Engineer: The target is an ArsR family DNA-binding transcriptional regulator from Acidobacteriaceae, possibly just one domain of it, and the design is a 70-residue minibinder.

Target: MPRSQQALSLTQVHLISRAIADETRFQILELIYRDGPMIVGSISGQLSVTAATTSHHVRELARADLISVTKDRQYRLLTGRHSTWRAYLSRLSNLAGDAPPSQDSLQIAVAEHTCISGLPC

Starting design: QLQMAEVTITHKGIRYQALLMIHEGRILVFVKDAADPGAPDEKLRRSDPRFALAVARAKEVTPLDIDSAQ

How does the binder sit?

Analyst: All structures and binding effects here are inferred by computation, not observed. Three binder strands and nearby loops cover two neighboring parts of the target. Binder L2, M4, E6, L19, M21 and H23 meet the target's strand residues T70, D72, Y75, L77 and T79, plus R73 in a loop. Binder L28, F30, P40, D41 and K43 lie along the target's loop and helix from D35 to G45. Binder M21 and L28 each reach both parts.

Engineer: What happens with L2S and R26S together?

Analyst: This mutant is predicted to leave the complex about as stable as before, and it is not kept. Binder L2, in a loop, rests against target T70, D72 and L77; the smaller serine loses those contacts, and binder M21 loses target Y75. Position 26, on the third strand, has no lasting contact as arginine or serine. The leucine's packing seems dispensable.

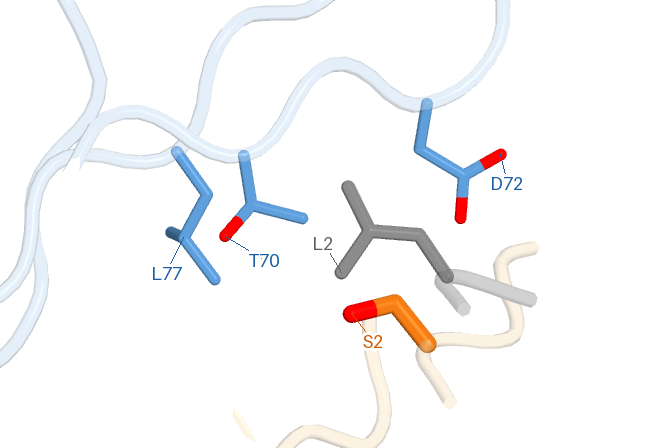
L2S beside target T70, D72 and L77, with the old side chain gray, the new one orange and target residues blue. Dashes in these pictures mark polar contacts in a single prediction; some don't hold up in repeat predictions, and the text doesn't count them.

Engineer: And K43F?

Analyst: It is predicted to destabilize the complex, so lysine stays. From a binder loop, K43 hydrogen-bonds to the backbone of target D35 and P37. Phenylalanine lies against D35 and M38, but its ring cannot donate those bonds, which may be part of the cost.

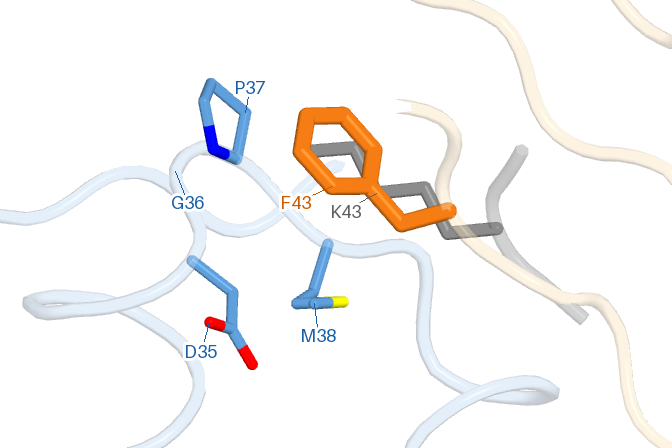
K43F with target D35, G36, P37 and M38.

Engineer: What does M21Q do?

Analyst: This mutation is predicted to destabilize the complex severely and is dropped. Binder M21, on the second strand, nestles against target I39 and Y75. With glutamine, no reliable bound arrangement emerges. The two side chains are similar in length, so the likely problem is a polar amide among hydrophobic neighbors.

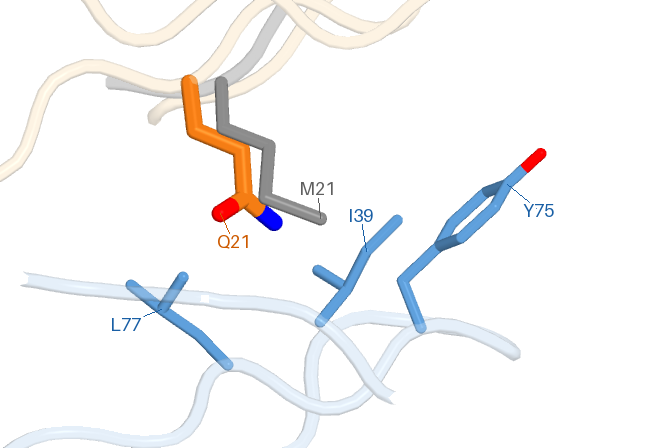
M21Q with target I39, Y75 and L77.

Engineer: How about M21K?

Analyst: Lysine is also predicted to destabilize the complex greatly, leaving the binder's placement uncertain. It is flexible like methionine, but burying its charge beside target I39 and Y75 would mean giving up favorable contact with water. Methionine stays.

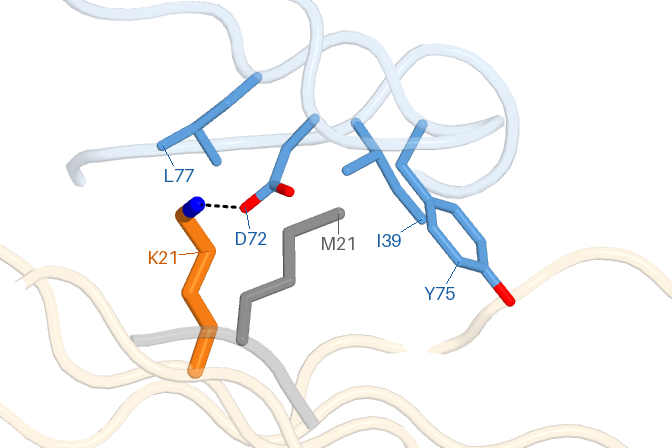
M21K with target I39, D72, Y75 and L77.

Engineer: What about K43R?

Analyst: The predicted effect is to destabilize the complex, so it is set aside. Arginine keeps the positive charge and the hydrogen bonds to the backbone of target D35 and P37, and adds contact with M38. The contacts don't explain the loss, but they suggest that making those bonds is not enough.

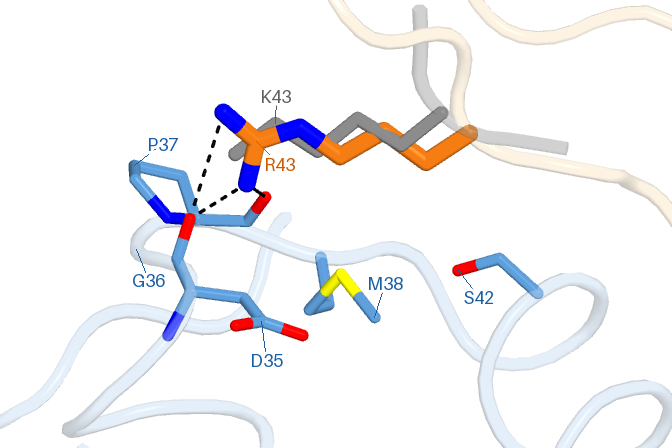
K43R with target D35, G36, P37, M38 and S42.

Engineer: How do H23G and F30A fare together?

Analyst: The pair is predicted to destabilize the complex heavily and is discarded. Binder H23, on the second strand, touches target L77 and T79, while F30, on the third, covers target M38, I39 and S42. With both rings removed, there is no dependable binding position. Lost packing is a plausible cause, and glycine may also loosen the strand, but this mutant cannot apportion the blame.

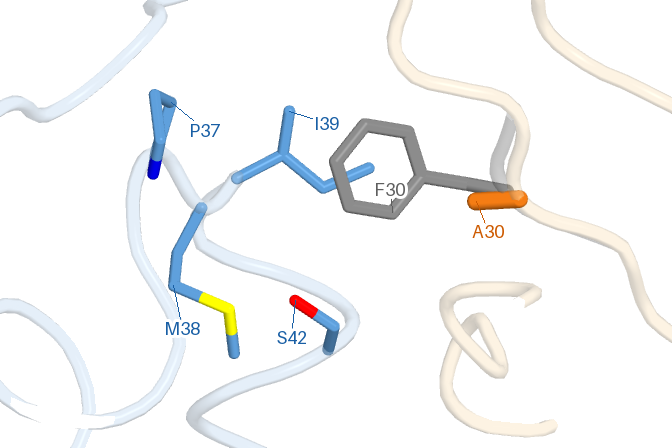
F30A, laid onto the earlier design's pose, with target P37, M38, I39 and S42.

Engineer: What comes of K43A?

Analyst: Alanine is predicted to destabilize the complex and is not retained. It only grazes target M38 and S42, and lysine's bonds to the D35 and P37 backbone disappear. Given the phenylalanine and arginine results, the preference may involve lysine's slender shape as well as its bonding.

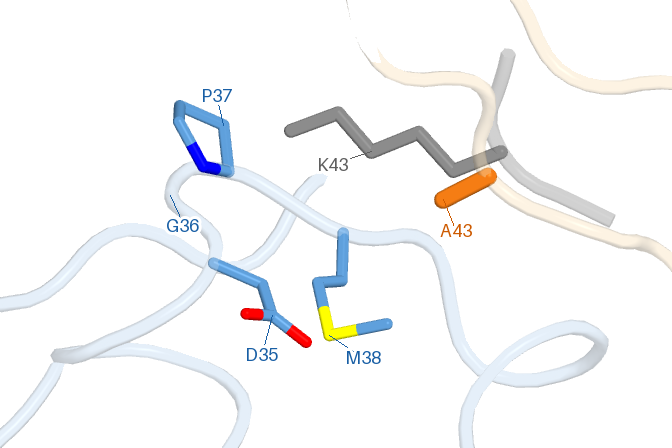
K43A with target D35, G36, P37 and M38.

Engineer: And F30L?

Analyst: F30L is predicted to destabilize the complex sharply, with no trustworthy docking, so phenylalanine remains. Leucine is still hydrophobic, but smaller and branched. Covering target M38, I39 and S42 seems to take the reach or flat face of the ring.

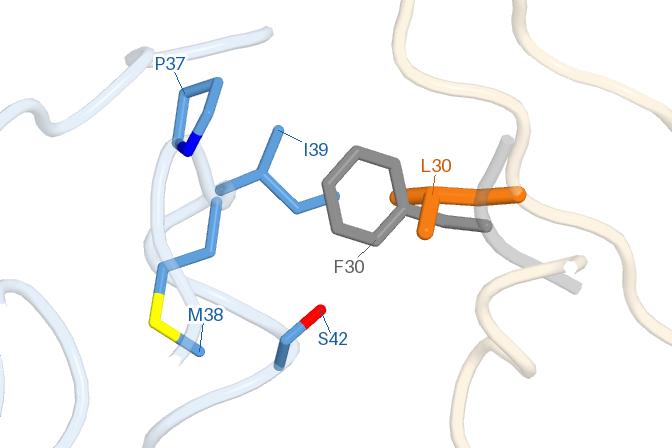
F30L with target P37, M38, I39 and S42.

Engineer: What does F30A do by itself?

Analyst: Alone, it is predicted to destabilize the complex severely and is dropped. The binder again lacks a well-defined position, probably because a methyl group leaves target M38 and I39 uncovered. This mutation could account for the earlier double mutant's result, so the effect of H23G remains unknown.

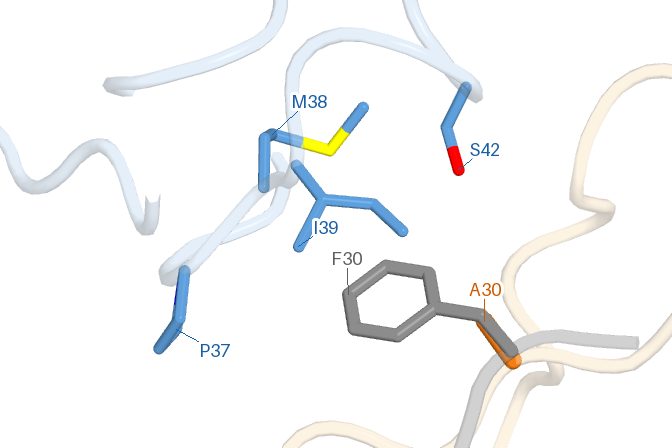
F30A with target P37, M38, I39 and S42.

Engineer: How does L2I compare?

Analyst: Predicted stability is essentially unchanged, and leucine stays. Isoleucine keeps the contacts with target T70, D72 and L77, and a backbone hydrogen bond to D72 appears without evident benefit. Together with the serine mutant, this suggests a tolerant position.

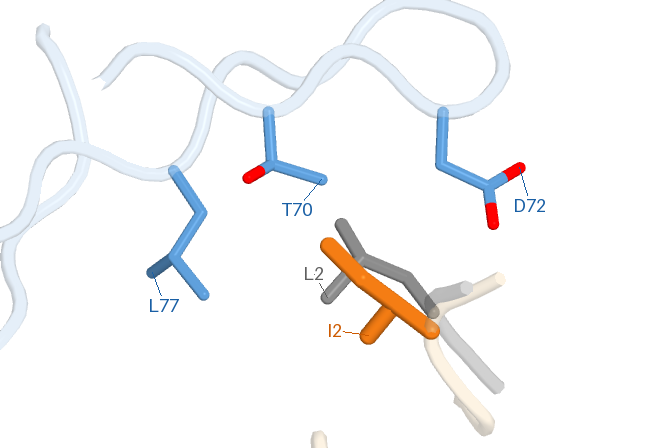
L2I with target T70, D72 and L77.

Engineer: What about D41E?

Analyst: It is predicted to stabilize the complex, and this mutant becomes the best design so far. The binder's loop residue meets target I39, G41 and S42 both before and after. Glutamate's extra methylene may let it settle more comfortably where the target helix begins, though the unchanged partners don't establish why. In this design, binder M21 also reaches target L77, and binder K43 touches target M38.

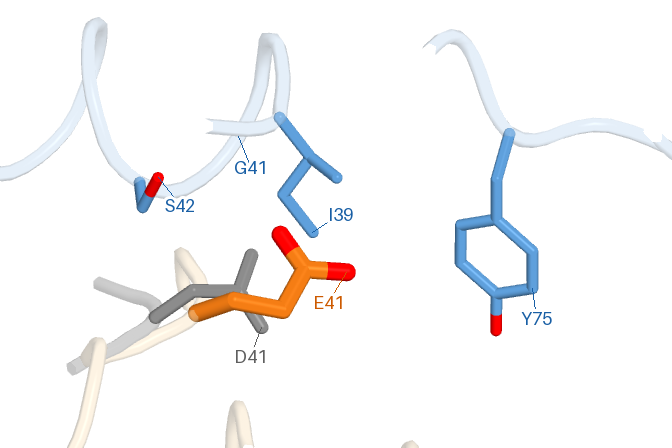
D41E with target I39, G41, S42 and Y75.

Engineer: With E41 in place, what do M4N and M21D do?

Analyst: Together they are predicted to destabilize the complex greatly, and neither is kept. Binder M4, on the first strand, lies against target D72, R73 and Y75, and M21 against I39, Y75 and L77. Two shorter, polar replacements leave the binding arrangement unresolved. Aspartate at 21 fits the earlier pattern of poorly tolerated polarity, but M4N cannot be judged separately.

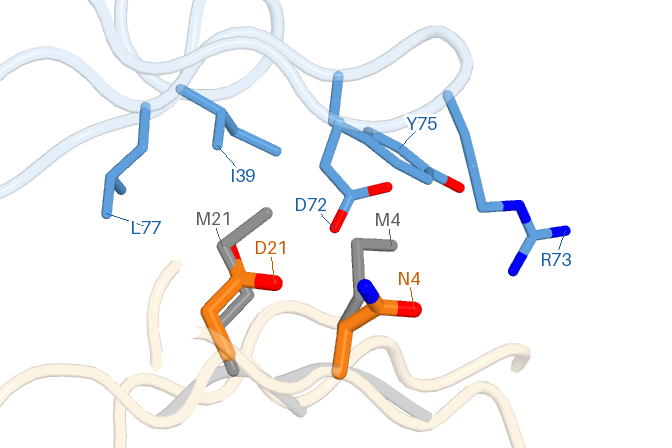
M4N and M21D, laid onto the earlier design's pose, with target I39, D72, R73, Y75 and L77.

Engineer: And E6Q with M21Q?

Analyst: This mutant is predicted to destabilize the complex strongly and is discarded. Binder E6, on the first strand, touches and hydrogen-bonds to target Y75, which M21 also contacts. No convincing bound structure emerges after the change. M21Q alone had that effect on the starting design, so little can be inferred about E6Q.

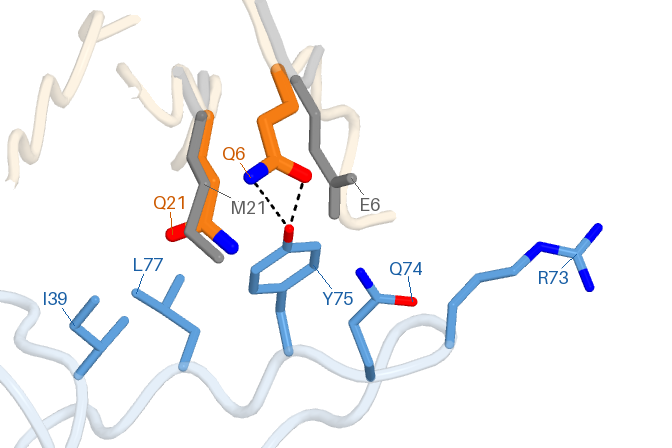
M21Q and E6Q with target I39, R73, Q74, Y75 and L77.

Engineer: What happens with P40A and E41M?

Analyst: They are predicted to destabilize the complex by a wide margin, so both are dropped. Binder P40 sits against target G45, and E41 against target I39, G41 and S42; the mutant's placement is uncertain. Losing proline may relax the binder loop, and methionine removes a charge. Either or both could matter.

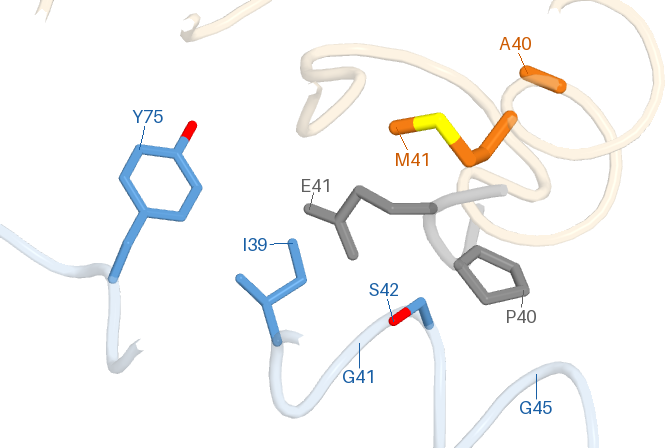
E41M and P40A, laid onto the earlier design's pose, with target I39, G41, S42, G45 and Y75.

Engineer: How about E6Q with E41Q?

Analyst: The combination is predicted to destabilize the complex and is not adopted. Binder Q6 keeps the hydrogen bond to target Y75 but loses the packing, while binder Q41 keeps target I39 and loses G41 and S42. These amides resemble glutamate in size, which points to charge or hydrogen-bonding character, without showing which position matters more.

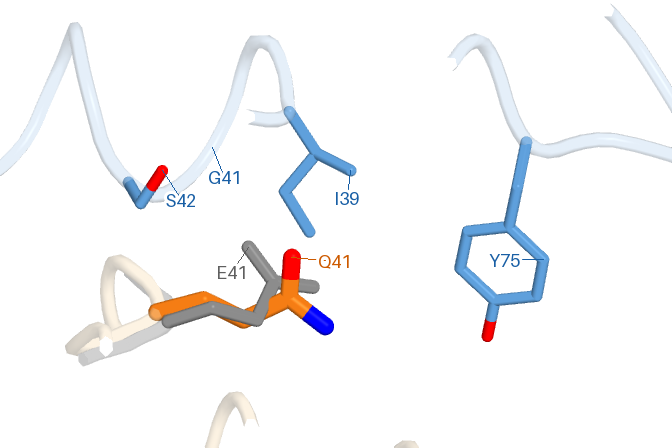
E41Q with target I39, G41, S42 and Y75.

Engineer: What does K43Y do?

Analyst: Tyrosine is predicted to destabilize the complex severely, and lysine remains. It keeps the contact with target M38 and the hydrogen bond to the D35 backbone, but loses the bond to P37. That alone hardly explains so large a drop. A rigid ring may fit this loop less well than lysine's flexible chain.

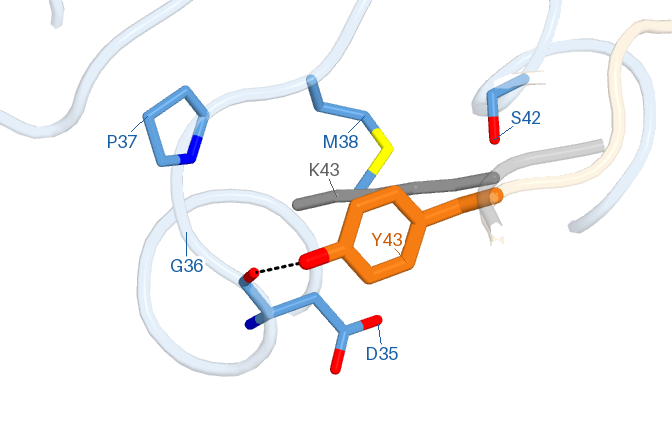
K43Y with target D35, G36, P37, M38 and S42.

Engineer: And L20F with H23F?

Analyst: This pair is predicted to stabilize the complex and is carried forward as the best design so far. Both lie on the binder's second strand. F23 keeps histidine's contacts with target L77 and T79 and adds T70; a nonpolar ring plausibly suits the leucine and the threonine methyl groups. Position 20 makes no persistent target contact either way, though it could affect the binder's fold. Binder M21 loses target I39 and Y75, so the fit shifts, and neither mutation can take sole credit.

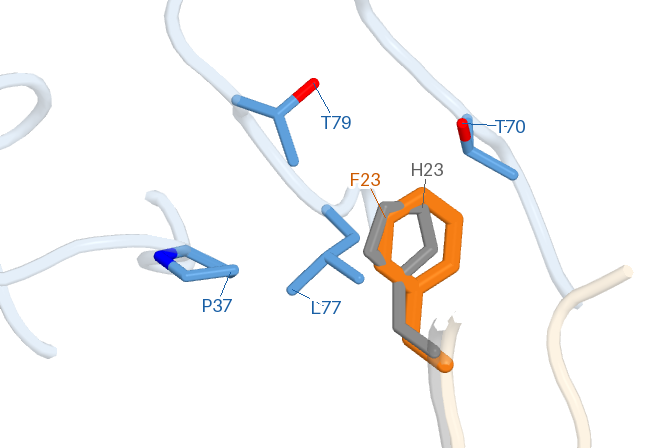
H23F with target P37, T70, L77 and T79.

Engineer: Which design is best overall?

Analyst: The one carrying D41E, L20F and H23F. It is predicted to form a far more stable complex than the starting design, with a confidently modelled interface.

Final design: QLQMAEVTITHKGIRYQALFMIFEGRILVFVKDAADPGAPEEKLRRSDPRFALAVARAKEVTPLDIDSAQ

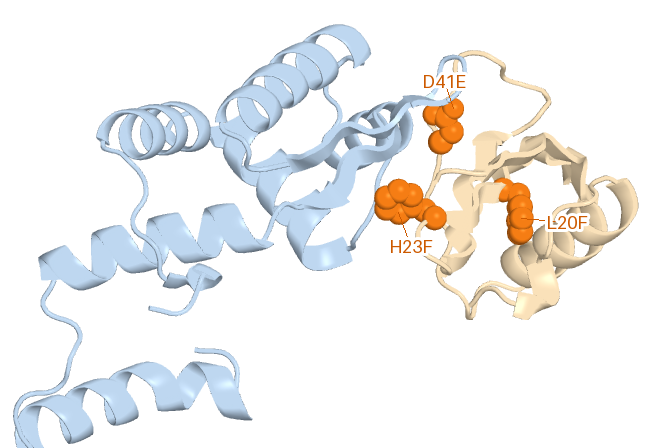
The whole final complex, with the target pale blue, the binder pale orange and side chains that differ from the start as orange spheres.

Engineer: What does this target want from a binder?

Analyst: The predictions favor hydrophobic cover for the target's loop and strands. Binder F30 spans target M38, I39 and S42, where smaller side chains fare much worse. Position 21 favors methionine over the polar and charged residues tried, although it ends up touching only target L77. Phenylalanine at 23, paired with F20, suits target T70, L77 and T79. Binder M4 and L19 against target Y75, and L28 against P37 and L77, add coverage but are not tested individually.

In the binder's loop, the predictions favor lysine at 43, bonding to the backbone of target D35 and P37, and glutamate over aspartate at 41, with P40 retained beside it. Position 2 appears forgiving. They argue against shrinking F30, putting polarity at 21, or replacing K43, even with arginine.